# Reshaping a minibinder for CutA

The target is the bacterial divalent-cation tolerance protein CutA.

Target sequence: MESLPEFLMCLVTCESPDQGEKIARGLLEKRLAACVNILPGARSLYWWEGKIDESAECVLVIKTQEANLGALIAEVKRLHSYSVPEVIAFRIEGGNPDYLRWLADETSAQ

Starting minibinder: PNIPSSPEELARHYVKQDMRRRGASSELLNGLSDAAFDAKQAGYSDEEILRALREFYEEWLNQ

Predicted complex (target, then binder):
Amino acid sequence: MESLPEFLMCLVTCESPDQGEKIARGLLEKRLAACVNILPGARSLYWWEGKIDESAECVLVIKTQEANLGALIAEVKRLHSYSVPEVIAFRIEGGNPDYLRWLADETSAQ
Amino acid sequence: PNIPSSPEELARHYVKQDMRRRGASSELLNGLSDAAFDAKQAGYSDEEILRALREFYEEWLNQ
């Protein structure tokens, strides 16, 4: 029987890569994430006041465990430049067990 | 996208979109956003940040 937790991939959108790095470091320092990919150059299109508008954004791909989600959302809200940041989560249904063990180890109580 | 909800956030969203439509570079728009981010982390109030944003935008429009 595996005793590994459930794992999540979270997406967070921020205004710039520099903000993304600061958010990523904050999450990593608190062990709320094991890994954060910083993906600059997103071209975001969205409905705003009845029209399709656009902006350049940065996307963070965050790997963590489900138990950390509440604290992760709270920390992103604390750091983020917007009061209602885009933070959404997807369950990781499977993966390399050695990687997932590492992920669990880096995001568990030390 | 993130949801602007405070007066500073709404103003920053509007100002960045207007500046982009007028040809401002991504580097300039990121710099404006980063300044707001850094000011919030440093403990400046939304009102202080909003005032600085308005002064910058007015100056930029008058170039």

All structures and binding effects here are predicted by computation, not measured.

## What does R to W at position 12 do?

The design ranks lower. In the binder's first helix, R12 forms a salt bridge with target E15 and a hydrogen bond to the backbone of target S81. Tryptophan has no charge to pair with E15, which may be why no reliable binding pose emerges.

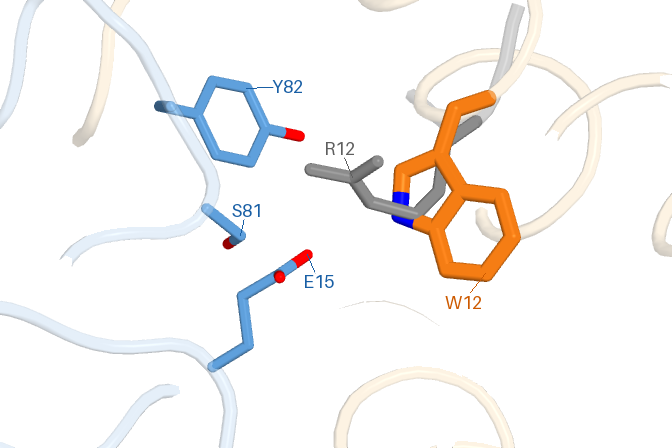
R to W at position 12 near target E15, S81 and Y82, with the old side chain gray, the new one orange and target residues blue. Here and below, any dashes link polar atoms that lie close in one sampled model; some don't hold up in repeat predictions, and the text doesn't count them.

## What about N to H at position 2, R to N at position 21 and K to N at position 40?

Together they rank lower, with an uncertain pose. Binder N2, in the opening loop, hydrogen-bonds to target H80 and the backbone of T13 and E86. Binder R21 only grazes target D53, while K40 rests on target S81. N2 has the most to lose, but its swap is not isolated.

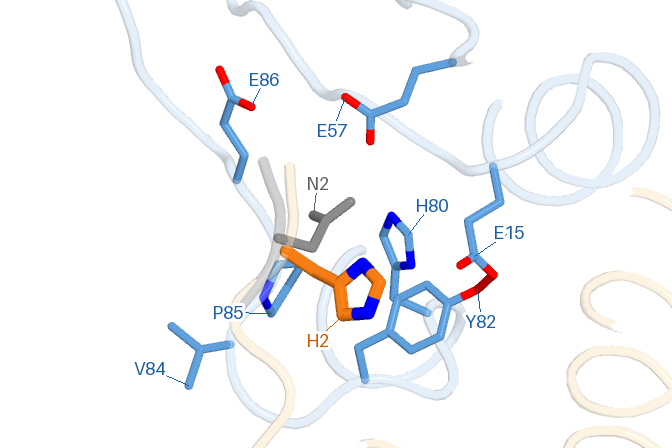
N to H at position 2, near target H80, Y82, P85 and E86.

## How does F to Y at position 37 fare?

The ranking is about the same, and phenylalanine stays. From the binder's second helix, F37 lies against target Q19, K22, I23 and S81. Tyrosine gives up I23 and hydrogen-bonds to the backbone of target L79, while binder Q41 loses its bond to that backbone. It looks like an even trade.

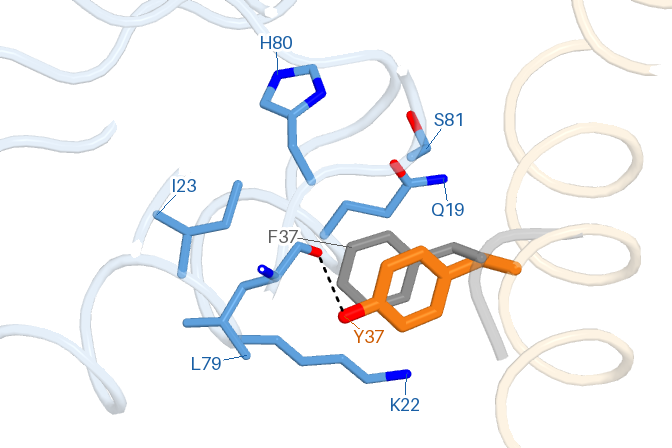
F to Y at position 37, among target Q19, K22, I23, L79 and S81.

## What comes of P to F at position 1 and S to G at position 33?

This pair ranks higher and becomes the working design. Proline touches only target Y46, whereas phenylalanine also reaches W48, and its backbone hydrogen-bonds to target E57 and E86. In the second helix, glycine keeps the backbone bond to target Q19 but drops serine's contacts with E15. Binder N2 also loses its bond to target H80. The added aromatic packing plausibly helps, though neither swap is tried alone.

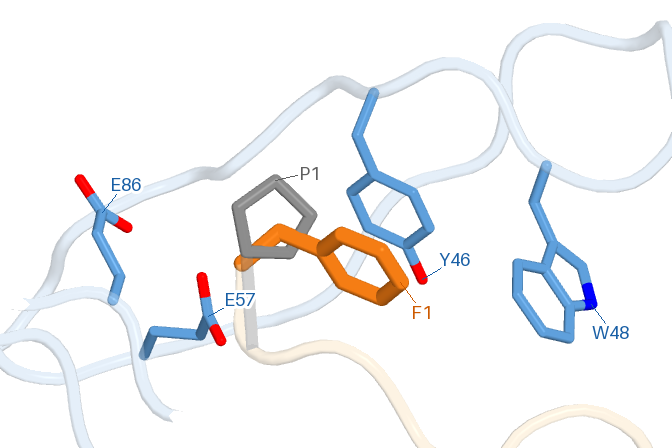
P to F at position 1, beside target Y46, W48, E57 and E86.

## And F to H at position 1 with H to M at position 13?

The result ranks far lower. Binder F1 and H13 both lean on target Y46 and W48. Making one ring more polar and removing the other may undermine that shared patch, but the model cannot place this variant with confidence.

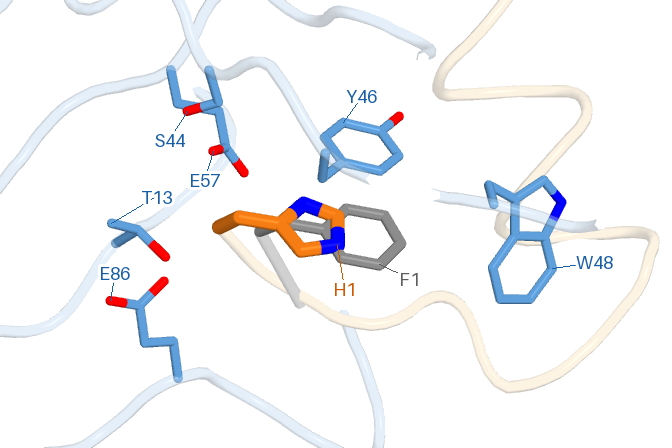
F to H at position 1, near target Y46, W48, E57 and E86.

## Does A to Q at position 42 matter?

The rank is essentially unchanged, so the swap is set aside. At this spot in the binder's second helix, neither side chain makes lasting contact with CutA.

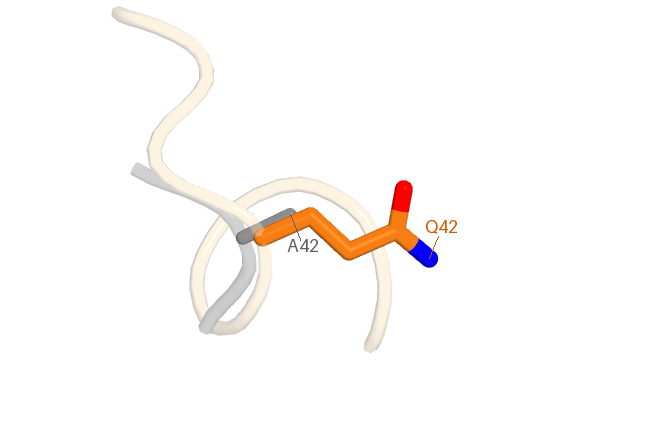
A to Q at position 42, with no target residue close enough to draw.

## What follows from E to M at position 9, R to Q at position 12 and R to L at position 20?

The design ranks much lower and has no dependable pose. In the working design's first helix, E9 hydrogen-bonds to target S83, while R12 and R20 form salt bridges with target E15 and E54. All the replacements are uncharged, so lost polar pairing is a likely cause.

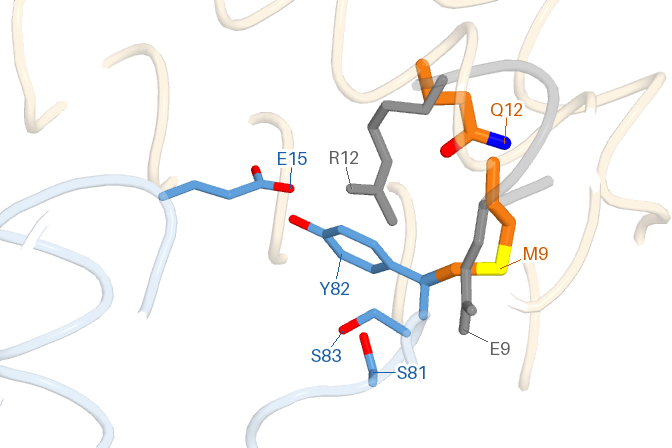
E to M at position 9 and R to Q at position 12, near target E15, S81, Y82 and S83.

## How about N to D at position 2, Q to E at position 17 and F to W at position 37?

These rank far lower, leaving the pose unresolved. Binder N2 bonds to the target backbone at T13 and E86, and Q17 bonds to target D53 and the backbone of E54. The swaps turn amides that can donate hydrogen bonds into negative charges near acidic residues. Tryptophan may also crowd the site binder F37 fills. Any of these could contribute.

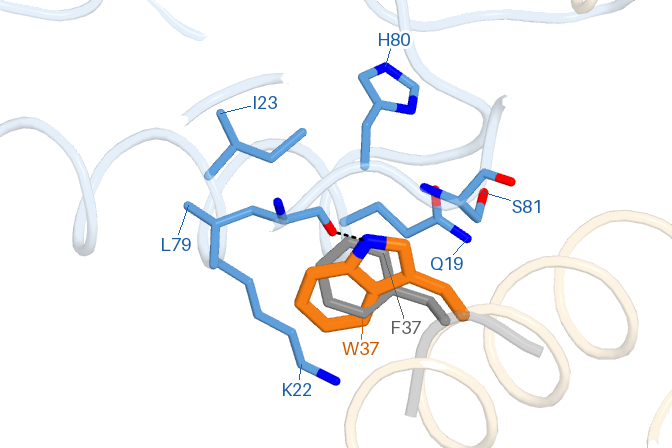
F to W at position 37, among target Q19, K22, I23, L79, H80 and S81.

## Where do R to M at position 12, K to L at position 16 and F to D at position 37 lead?

They rank far lower too, without a trustworthy pose. Binder R12 and K16 both pair with target E15, which their nonpolar replacements cannot do. Aspartate, meanwhile, puts a small charged group where a ring meets target I23 and L79. The effects cannot be separated.

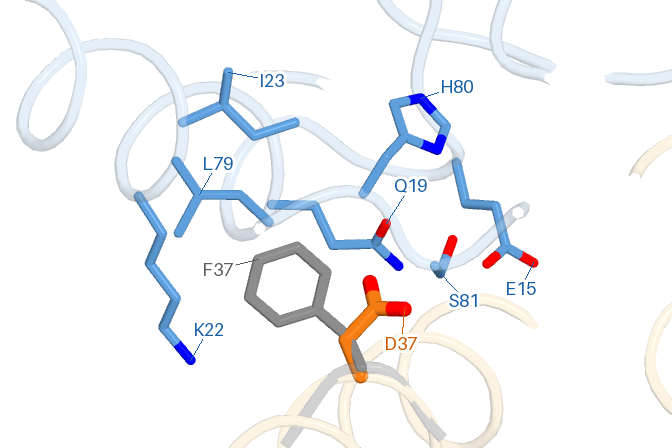
F to D at position 37, with the variant laid onto the earlier design's pose near target K22, I23 and L79.

## What happens with F to M at position 1, I to S at position 3 and R to H at position 20?

The combination ranks lower. Methionine still touches target Y46 and W48 but loses the backbone bond to E57. Serine keeps isoleucine's packing and backbone pairing with target V84. Histidine lets go of target E54, ending arginine's salt bridge, a plausible but unconfirmed source of the decline.

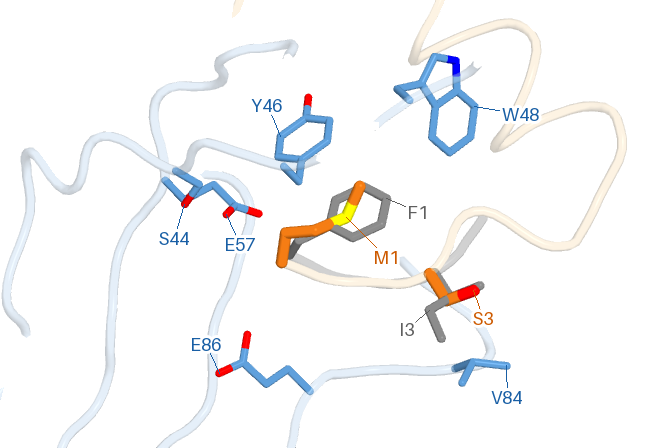
F to M at position 1 and I to S at position 3, near target Y46, W48, E57 and V84.

## What of R to M at position 12 with G to M at position 33?

This design ranks far lower, and its pose is unclear. Methionine cannot replace binder R12's salt bridge to target E15. Binder G33 sits close enough to bond to target Q19 through its backbone, so a long side chain there might also be cramped.

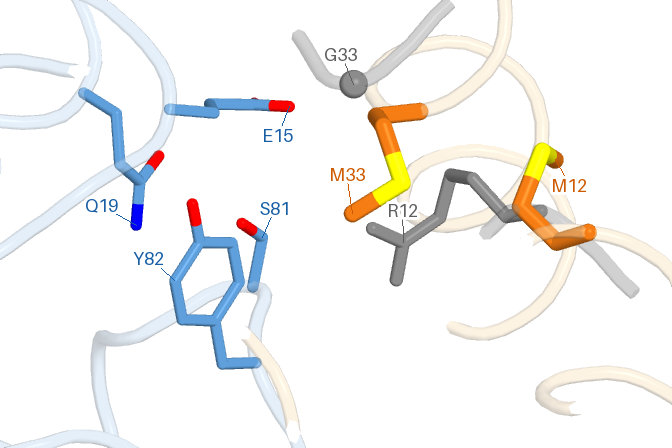
G to M at position 33 and R to M at position 12, near target E15, Q19, S81 and Y82.

## How does L to K at position 10 turn out?

It ranks higher and joins the working design. The contacts do not explain why: leucine in the binder's first helix rests on target W48, lysine has no steady partner, and binder Q17 loses its hydrogen bond to target D53.

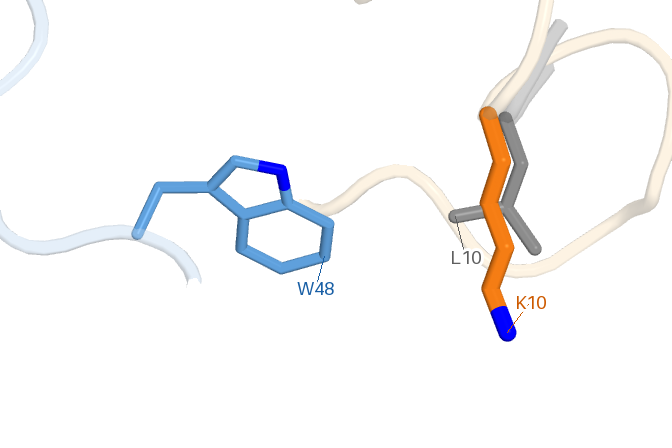
L to K at position 10, beside target W48.

## What does R to E at position 12 change?

The design ranks far lower. Arginine's links to target E15 and S81 vanish, and glutamate holds on to nothing, probably repelled by E15. Elsewhere, binder F1, K10 and Q17 gain contacts while N30 and K40 lose some. As with tryptophan, the drop comes from this position alone, suggesting that arginine's charge and reach matter.

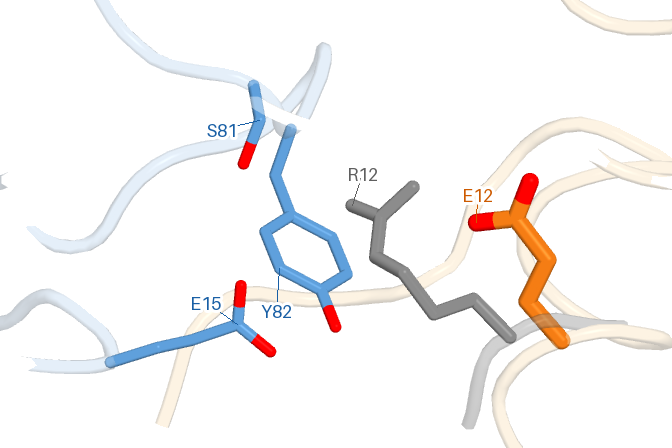
R to E at position 12, near target E15, S81 and Y82.

## And E to I at position 9?

Isoleucine ranks much lower, with no convincing pose. Binder E9 lies against target Y82 and hydrogen-bonds to both the side chain and backbone of S83. A hydrocarbon side chain cannot make those bonds, which would also fit the earlier design containing methionine here.

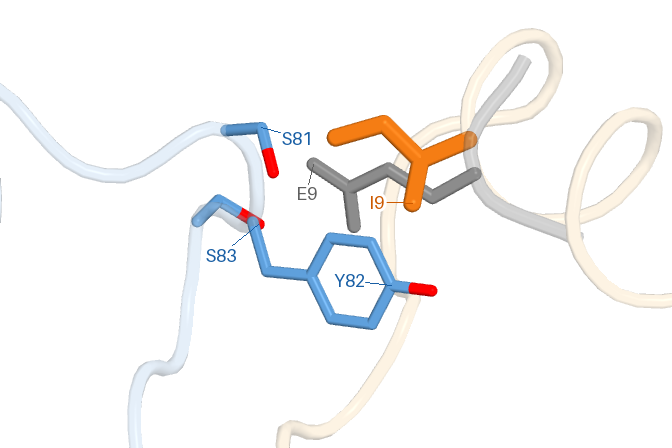
E to I at position 9, near target S81, Y82 and S83.

## What do H to Y at position 13, A to I at position 36 and A to Q at position 42 bring?

The trio ranks higher, and all three swaps enter the working design. Tyrosine keeps histidine's packing on target Y46 and W48 and its hydrogen bond to D53, and adds a bond to Y46. Binder R12 gains contacts with target S81 and Y82, while binder F37 and K40 lose theirs with target H80.

Binder I36 and Q42, like the alanines they replace, stay clear of CutA, and Q42 alone made little difference earlier. Tyrosine is the most visible explanation, but I36 could help indirectly, perhaps through the binder's own fold.

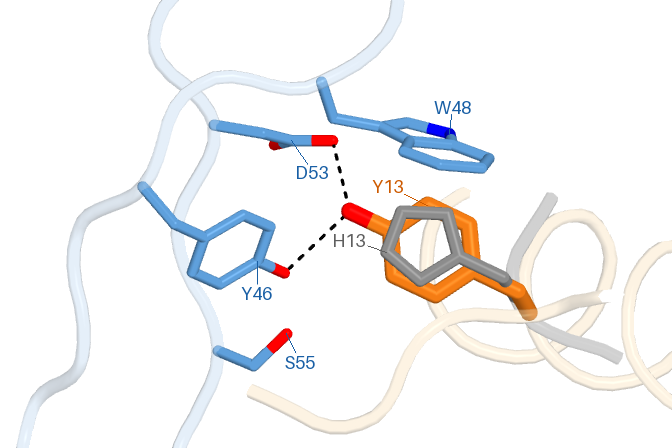
H to Y at position 13, among target Y46, W48, D53 and S55.

## How does F to Y at position 1 compare?

Tyrosine ranks lower, so phenylalanine stays. It keeps target Y46 and the backbone bonds to E57 and E86 but loses W48. Although binder Q17 gains a hydrogen bond to target S55, the missing ring contact seems to count for more.

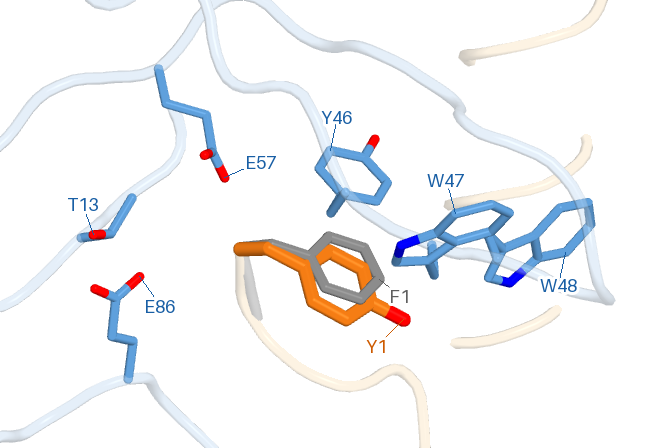
F to Y at position 1, near target Y46, W48, E57 and E86.

## What CutA wants from a binder

The best design carries F1, K10, Y13, G33, I36 and Q42. It ranks far higher than the start, with a confidently predicted interface.

Final minibinder: FNIPSSPEEKARYYVKQDMRRRGASSELLNGLGDAIFDAKQQGYSDEEILRALREFYEEWLNQ

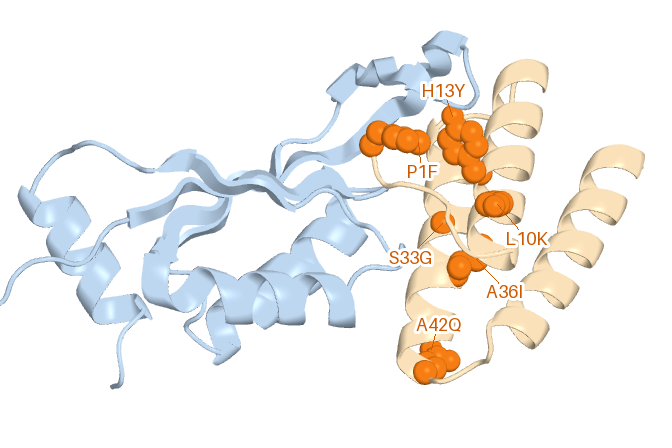
The final complex, with the target pale blue, the binder pale orange and side chains that differ from the start as orange spheres.

The predictions favor aromatic rings against target Y46 and W48: phenylalanine at binder position 1 and tyrosine at 13. Position 37 accepts phenylalanine or tyrosine against target Q19 and K22. Lysine is preferred to leucine at 10, for unclear reasons, and 42 tolerates alanine or glutamine.

Among polar contacts, the clearest predicted needs are binder R12 for target E15 and S81, and binder E9 for target S83. Binder N2, K16, Q17 and R20 also look worth keeping, as does a small residue at 33, though these change only alongside other swaps. The predictions argue against nonpolar replacements at 9 and 12, a negative charge facing target E15, and a hydroxyl on the ring at position 1.